# Fitting a helical minibinder to a MarR family regulator

A phenylalanine sits among the alanines, valine, isoleucines and leucines of a largely helical, water-avoiding surface, with a few charged side chains nearby. The surface belongs to our target, a DNA-binding MarR family transcriptional regulator from Rhizobium.

Target sequence: MSTQTQETMKAAKKVASFIEEFRKLNAEMQAQQMAIFLAVAAKPDLTVTDIANATGHSTSSVSRNIAALGKTHRKGLPGLDILVAVEDPIDRRNKRIRMTPKGARVMAALEALI

The starting design is a minibinder of 66 residues: SQFSENFRIVGELAKKYTKEAKDIGEPSPEQIGKILRKILKESKENKLTFPTIILVAFLFLDRISQ

Structure prediction before any mutation:
């Protein structure tokens, strides 16, 4: 077995362990939701447009997924509560996205896998 | 800002390696793993933060599955 094949397997296992950590929150968590959370973890106070540009998804899809990752999903159902949208004091329609305390704990768990 | 530059680098790396995978056509699991290793290495060389390194890998995987 080549060294290149062993290194390839280590990289794949590391990515899989990060996916498994996210799926402790929701077994059906989608790659887009993981990417949105990671973008916000990398920089707080991104707008929906910023996140859409960073992830390559539409603003409507990003907005729906931010709701799923927030406190109240849709029809009053609870979300994962790892992100929160905060209204910009100058333009209330221009929301800024931050991690919640629960989100920060998720990120700490990911960092512990390294 | 340095942070805006990091997101630009994330986008460029994800685009670069998505193209590499698509140029293969249907890359094998071994070829995908090689690209993931390159992503991790190049992300560290660009001094991306931990969440941005993972973000590049996840954007790549998401895009090649489409």
């Amino acid at each position: 077995m080549s060294t290149q094949t062993q290194e390839t397997m280590k990289a794949a296992k590391k990515v899989a362990s990060f996916i498994e950590e996210f799926r402790k929150l929701n077994a059906e968590m989608q790659a887009q939701q993981m990417a949105i959370f990671l973008a916000v973890a990398a920089k707080p106070d991104l707008t929906v447009t910023d996140i859409a540009n960073a992830t390559g998804h539409s603003t409507s899809s990003v907005s729906r997924n931010i709701a799923a990752l927030g406190k109240t999903h849709r029809k009053g159902l609870p979300g994962l509560d790892i992100l929160v949208a905060v209204e910009d004091p100058i333009d209330r329609r221009n929301k800024r996205i931050r991690m919640t305390p629960k989100g920060a704990r998720v990120m700490a768990a990911l960092e512990a896998l390294i | 800002s340095q942070f805006s530059e990091n997101f630009r680098i994330v986008g460029e790396l994800a685009k670069k390696y998505t193209k590499e995978a698509k140029d293969i056509g249907e890359p094998s699991p071994e070829q995908i793993g090689k690209i993931l290793r390159k992503i991790l290495k190049e992300s560290k060389e660009n001094k991306l933060t931990f969440p941005t390194i993972i973000l590049v890998a996840f954007l790549f995987l998401d895009r090649i599955s489409q």

Each step makes one or two replacements in the incumbent, the best design so far, and is judged against it. Replaced positions always belong to the binder. All structures and binding effects here are computed rather than measured, so they may be mistaken.

## Step 1: L to Y at position 36

L36, in the binder's second helix, only grazes the target's A11. With tyrosine there, predicted affinity falls, and the starting design stays. The variant has no reliable modelled placement, so it is only a guess that the ring and its hydroxyl are too bulky for this spot.

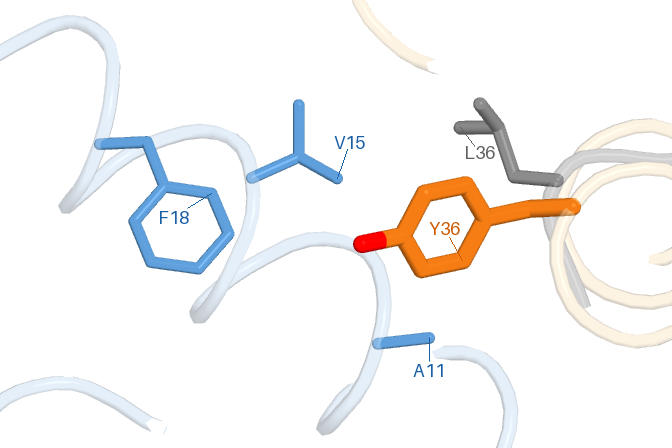
L to Y at position 36, with the old side chain in gray, the new one in orange, and target residues A11, V15 and F18 in blue. In every panel, a dashed line is a polar contact in that particular model; the text goes by what most predictions agree on, which may be fewer bonds.

## Step 2: F to A at position 50

In the third helix, F50 rests against the target's F18, M107, L110, E111 and I114. Cutting it back to alanine is expected to help greatly, and this variant becomes the incumbent.

A50 keeps only E111. Elsewhere, binder I54 gains target I114, while binder F58 loses target V15. The ring may have been crowding the site, with a methyl group letting the helix settle better. A long list of neighbours need not mean a comfortable fit.

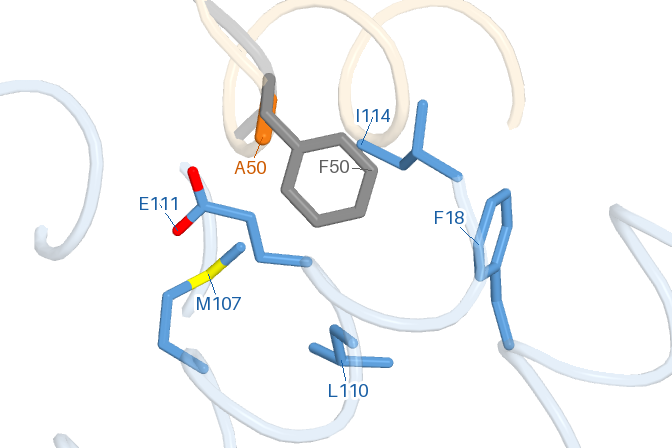
F to A at position 50, beside target F18, M107, L110, E111 and I114.

## Step 3: L to W at position 55

L55 lies further along the third helix, against target A35, L38 and A39. Predicted affinity falls steeply with tryptophan, so leucine stays. No dependable binding arrangement emerges. Small alanines let helices approach closely, which probably leaves little room for a rigid double ring.

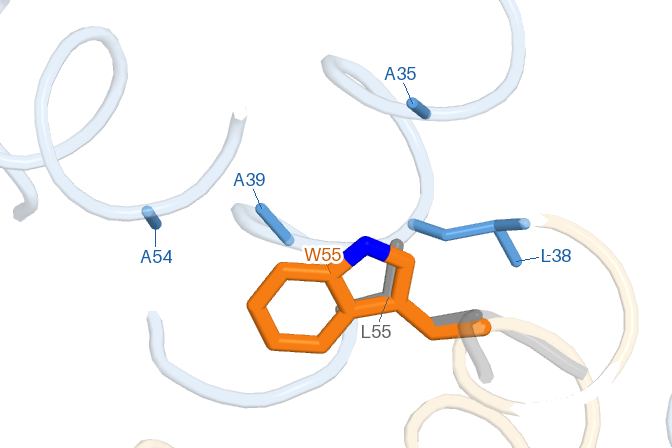
L to W at position 55, facing target A35, L38, A39 and A54.

## Step 4: G to E at position 33, A to L at position 50

G33, in the second helix, skims target T8 and A11, while A50 touches target E111. Together these replacements are expected to hurt badly, and neither is kept. The binder cannot be placed with confidence. Both add volume where the chains meet, so either could obstruct a close approach.

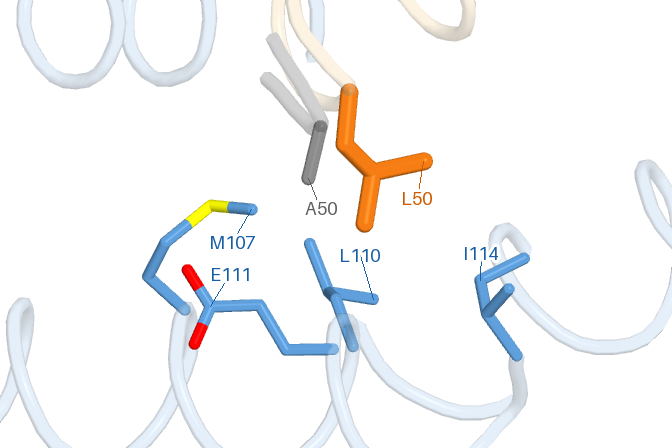
A to L at position 50, among target M107, L110, E111 and I114.

## Step 5: L to R at position 59, L to Y at position 61

Near the end of the third helix, L59 leans on target T55, and L61 brushes target V15 and I19. The pair brings a large fall in predicted affinity and is dropped.

R59 still touches T55 and hydrogen-bonds to the backbone of target A54, but Y61 finds no steady partner, and binder F3 loses target A42. The new bond may not repay the cost of partly burying a charge, though the tyrosine could equally be responsible.

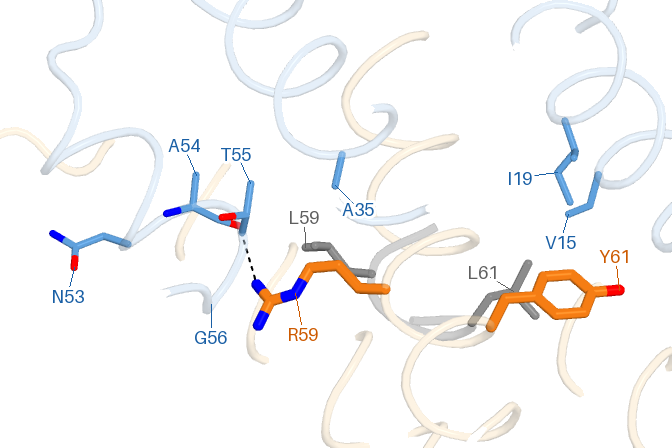
L to R at position 59 and L to Y at position 61, with target V15, I19, A54 and T55.

## Step 6: R to Y at position 37, P to L at position 51

R37 reaches from the second helix to target E7 and A11. P51, early in the third, nestles against target A41, A42 and M107. Predicted affinity falls sharply, leaving the incumbent in place. The modelled complex is too uncertain to read. Compact, rigid proline may suit the start of this helix, but its loss cannot be separated from that of the arginine.

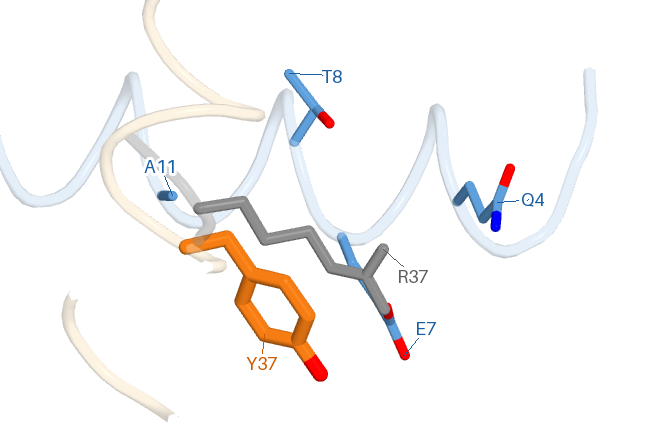
R to Y at position 37, near target Q4, E7, T8 and A11.

## Step 7: L to V at position 40

L40, in the second helix, sits on target A11. Valine is expected to hurt a great deal and is rejected. There is no trustworthy geometry to inspect, but valine is shorter, branches nearer the backbone and favors helices less. Being hydrophobic is apparently not enough here.

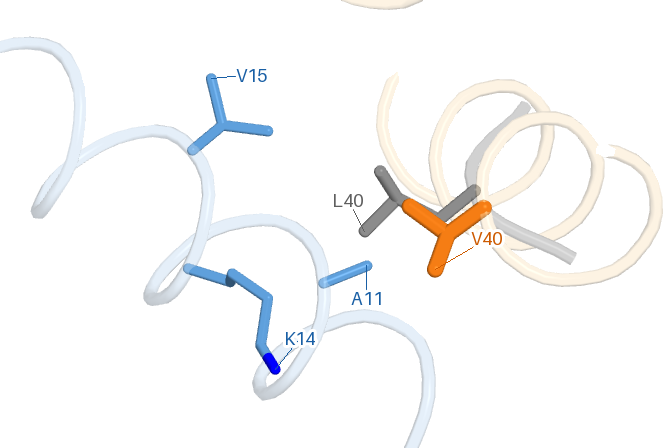
L to V at position 40, opposite target A11, K14 and V15.

## Step 8: A to W at position 50, L to M at position 55

A50 meets target E111, and L55 covers target A35, L38 and A39. Predicted affinity falls far below that of the incumbent, which stays. No convincing complex forms in the prediction. Crowding by tryptophan would agree with step 2, although the more flexible methionine may also contribute.

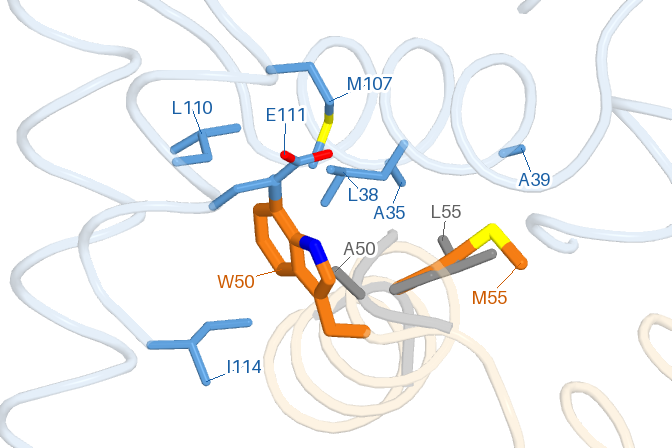
A to W at position 50 and L to M at position 55, with target A35, L38, A39, M107 and E111.

## Step 9: A to Q at position 50, L to V at position 61

Here A50, next to target E111, changes along with L61, which lightly touches target V15 and I19. The combination is expected to hurt severely and is set aside. Its placement is unresolved. Glutamine brings a longer, polar side chain to a mostly oily patch, and valine may weaken the helix. Either could explain the result.

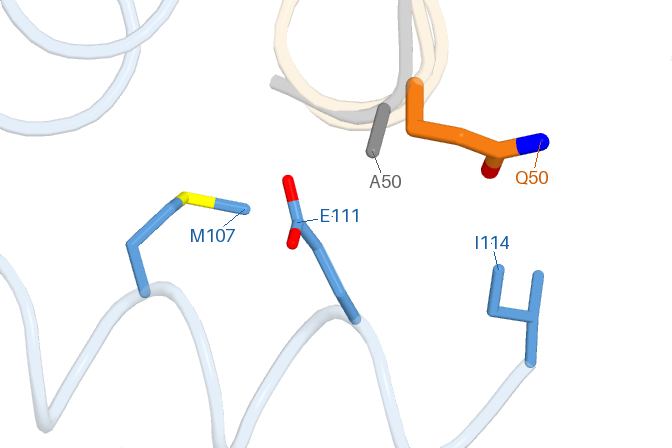
A to Q at position 50, beside target M107, E111 and I114.

## Step 10: S to D at position 4, E to L at position 30

S4, in the first helix, has no lasting contact with the target, and E30, in the second, just reaches target T5 and T8. Predicted affinity rises, and both replacements enter the incumbent.

D4 forms a salt bridge with K43 in a target loop, and binder F3 gains the neighbouring P44. L30 merely brushes T8. The charge pair is an appealing explanation, but neither replacement is tested alone.

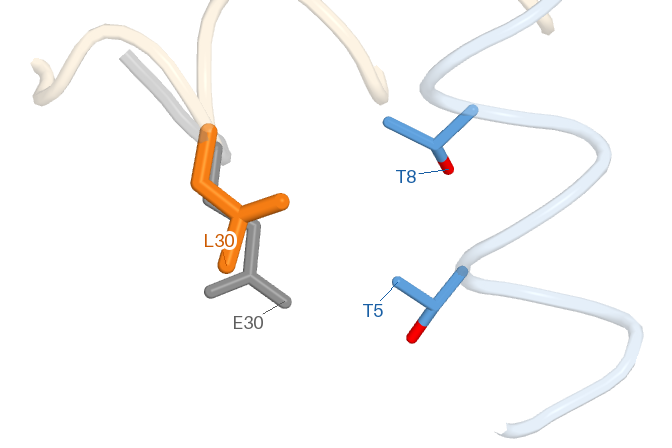
E to L at position 30, near target T5 and T8.

## Step 11: F to W at position 58

F58 extends from the third helix into a hydrophobic cluster of target F18, I19, F22, M34 and L38. Enlarging the ring makes predicted affinity fall heavily, so the incumbent stands.

W58 keeps I19 and M34, touches target A31 and A35, and hydrogen-bonds to the A31 backbone, but gives up F18, F22 and L38. Binder K44 also comes near the similarly charged target K14, and binder F3 loses target P44. The larger ring seems to fit the cluster poorly and may shift the whole binder.

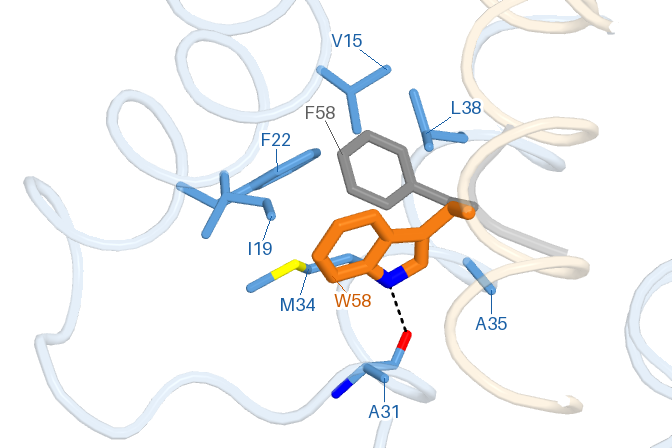
F to W at position 58, among target I19, F22, A31, M34, A35 and L38.

## Step 12: F to P at position 7, L to V at position 40

F7, in the first helix, spans target A39, A42, K43 and L46, while L40 contacts target A11. This pair is expected to hurt greatly and goes no further. The binding mode is uncertain. Proline tends to disrupt a helix from within, but the valine was damaging alone in step 7, so proline's share is unknown.

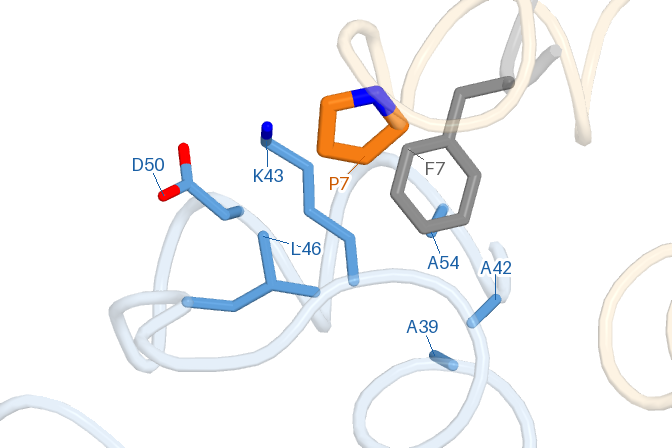
F to P at position 7, with target A39, A42, K43 and L46.

## Step 13: A to I at position 57

A57, in the third helix, makes glancing contact with target V15. Isoleucine leaves predicted affinity about level, and alanine is retained. I57 presses on target V15 and F18, while binder R37 and L40 pick up target T8 and K14, respectively. These contacts do not explain why no gain follows.

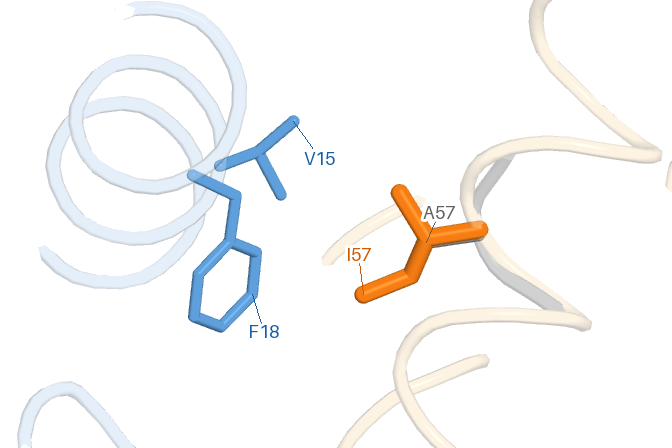
A to I at position 57, facing target V15 and F18.

## Step 14: F to L at position 7, F to I at position 58

F7 lies across target A39, A42, K43 and L46, and F58 meets target F18, I19, F22, M34 and L38. Exchanging both rings for smaller side chains is expected to help, making this the incumbent.

L7 holds only K43. I58 keeps I19, M34 and L38 and adds target A31 and A35. Binder L40 gains target K14 and V15, and binder I53 gains target I114. Less bulk may let the helices seat more snugly, with credit going to the pair. Since I58 also leaves F18 and F22, losing those contacts is unlikely to be the whole story for tryptophan.

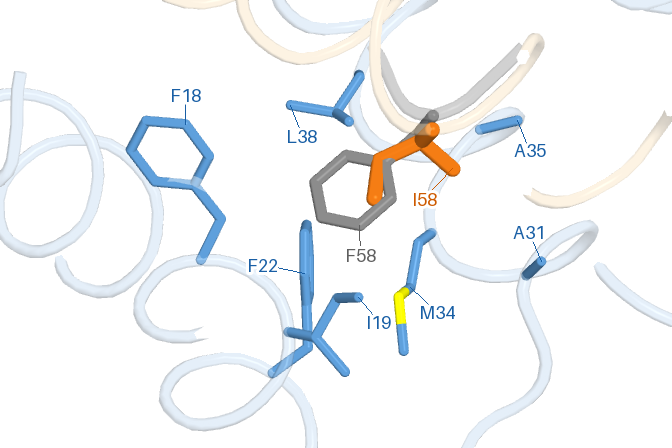
F to I at position 58, among target F18, I19, F22, A31, M34, A35 and L38.

## Step 15: F to Y at position 3, L to F at position 7

In the first helix, F3 rests on target K43 and P44, and L7 on K43. Predicted affinity hardly moves, so the incumbent remains.

Y3 keeps the same partners, and F7 adds target A39, A42, L46 and A54, but binder D62 loses its hydrogen bond to target H57. Position 7 seems to accept either size. That hints that isoleucine mattered more in step 14, though the tyrosine clouds the comparison.

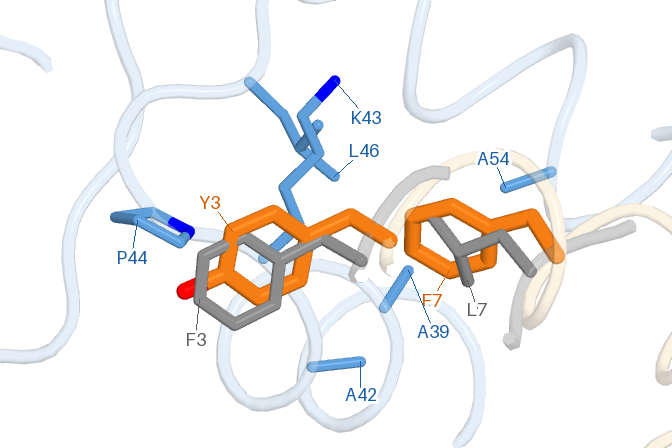
F to Y at position 3 and L to F at position 7, with target A39, A42, K43, P44 and L46.

## Step 16: K to E at position 34, R to A at position 37

Along the second helix, K34 grazes target T8, and R37 lies against target E7 and A11. The pair is expected to make little difference and is not adopted. E34 settles onto T8, while A37 only skims E7, T8 and A11. The arginine may be dispensable, or the glutamate may offset its loss.

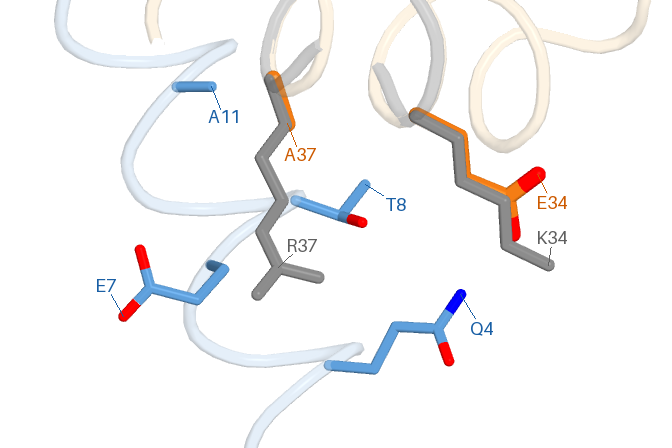
K to E at position 34 and R to A at position 37, near target Q4, E7, T8 and A11.

## Step 17: R to H at position 63

R63, late in the third helix, donates a hydrogen bond to the backbone of target T55. With histidine, predicted affinity is essentially unchanged, and arginine stays. H63 loses the bond and scarcely reaches T55. A bond at the rim may be worth little because water can take its place.

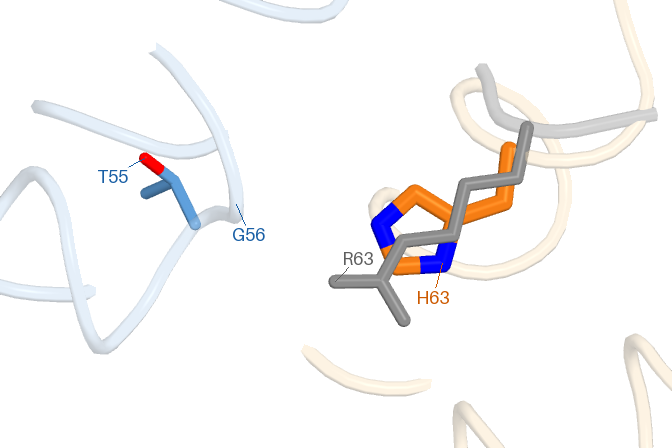
R to H at position 63, beside target T55 and G56.

## Step 18: K to T at position 34, L to K at position 55

K34 has only a faint contact with target T8, whereas L55 sits firmly on target A35, L38 and A39. Predicted affinity falls, and the pair is discarded.

T34 remains marginal. K55 keeps A35 and L38, loses A39 and hydrogen-bonds to the backbone of target A54. Binder F3 trades target P44 for L46, binder L7 trades target K43 for A54, and the D4 salt bridge disappears, although binder L30 closes on T8. A charge on this nonpolar patch is the likelier culprit, but it is not isolated.

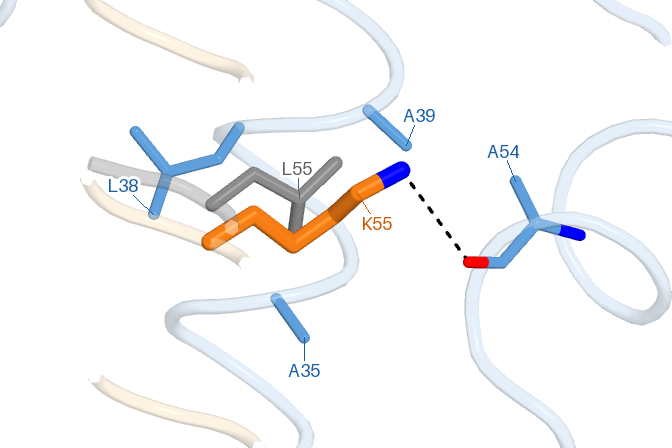
L to K at position 55, facing target A35, L38, A39 and A54.

## Step 19: F to E at position 3

F3 lies on the target loop at K43 and P44. Glutamate is expected neither to help nor to hurt appreciably, so phenylalanine is kept. E3 touches only K43, which binder D4 now also leans against. Attraction to the lysine may make up for the missing ring.

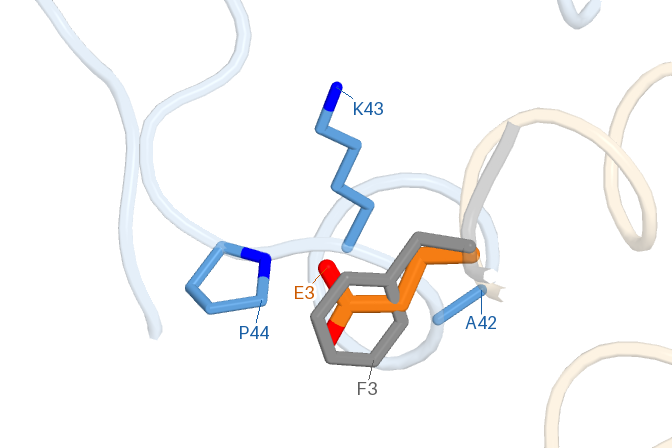
F to E at position 3, with target A42, K43 and P44.

## The design that ranks highest

The best design overall is the incumbent from step 14: SQFDENLRIVGELAKKYTKEAKDIGEPSPLQIGKILRKILKESKENKLTAPTIILVAILFLDRISQ

It carries S to D at position 4, F to L at position 7, E to L at position 30, F to A at position 50 and F to I at position 58. Its predicted affinity is far above that of the start, and its interface is modelled with confidence.

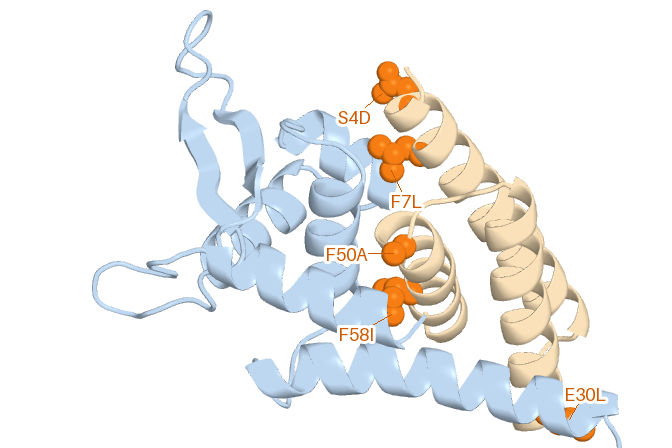
The whole final complex, with the target in pale blue, the binder in pale orange and the side chains that differ from the start as orange spheres.

## What this target wants

The predictions favor a third helix with modestly sized hydrophobic side chains. Alanine at position 50, beside target E111 and I114, is the clearest preference. Leucine suits position 55, over target A35, L38 and A39, and isoleucine fits position 58, against target I19, M34 and L38. Binder P51 and I54 complete this face, the latter touching target F18, though neither is tested alone. On the second helix, the predictions favor leucines at positions 36 and 40, facing the target's A11 to V15 stretch.

The edges look more forgiving. An aspartate at position 4 pairs with target K43 and belongs to a favorable pair of replacements, while positions 3, 7, 34, 37 and 63 accept some changes with little predicted effect, as does 57.

The predictions argue against large rings at position 50, tryptophan at 55 or 58, tyrosine at 36, valine at 40 and, less certainly, a charge at 55 or 59. On this surface they reward side chains that fit the available space more than side chains that simply touch more of it.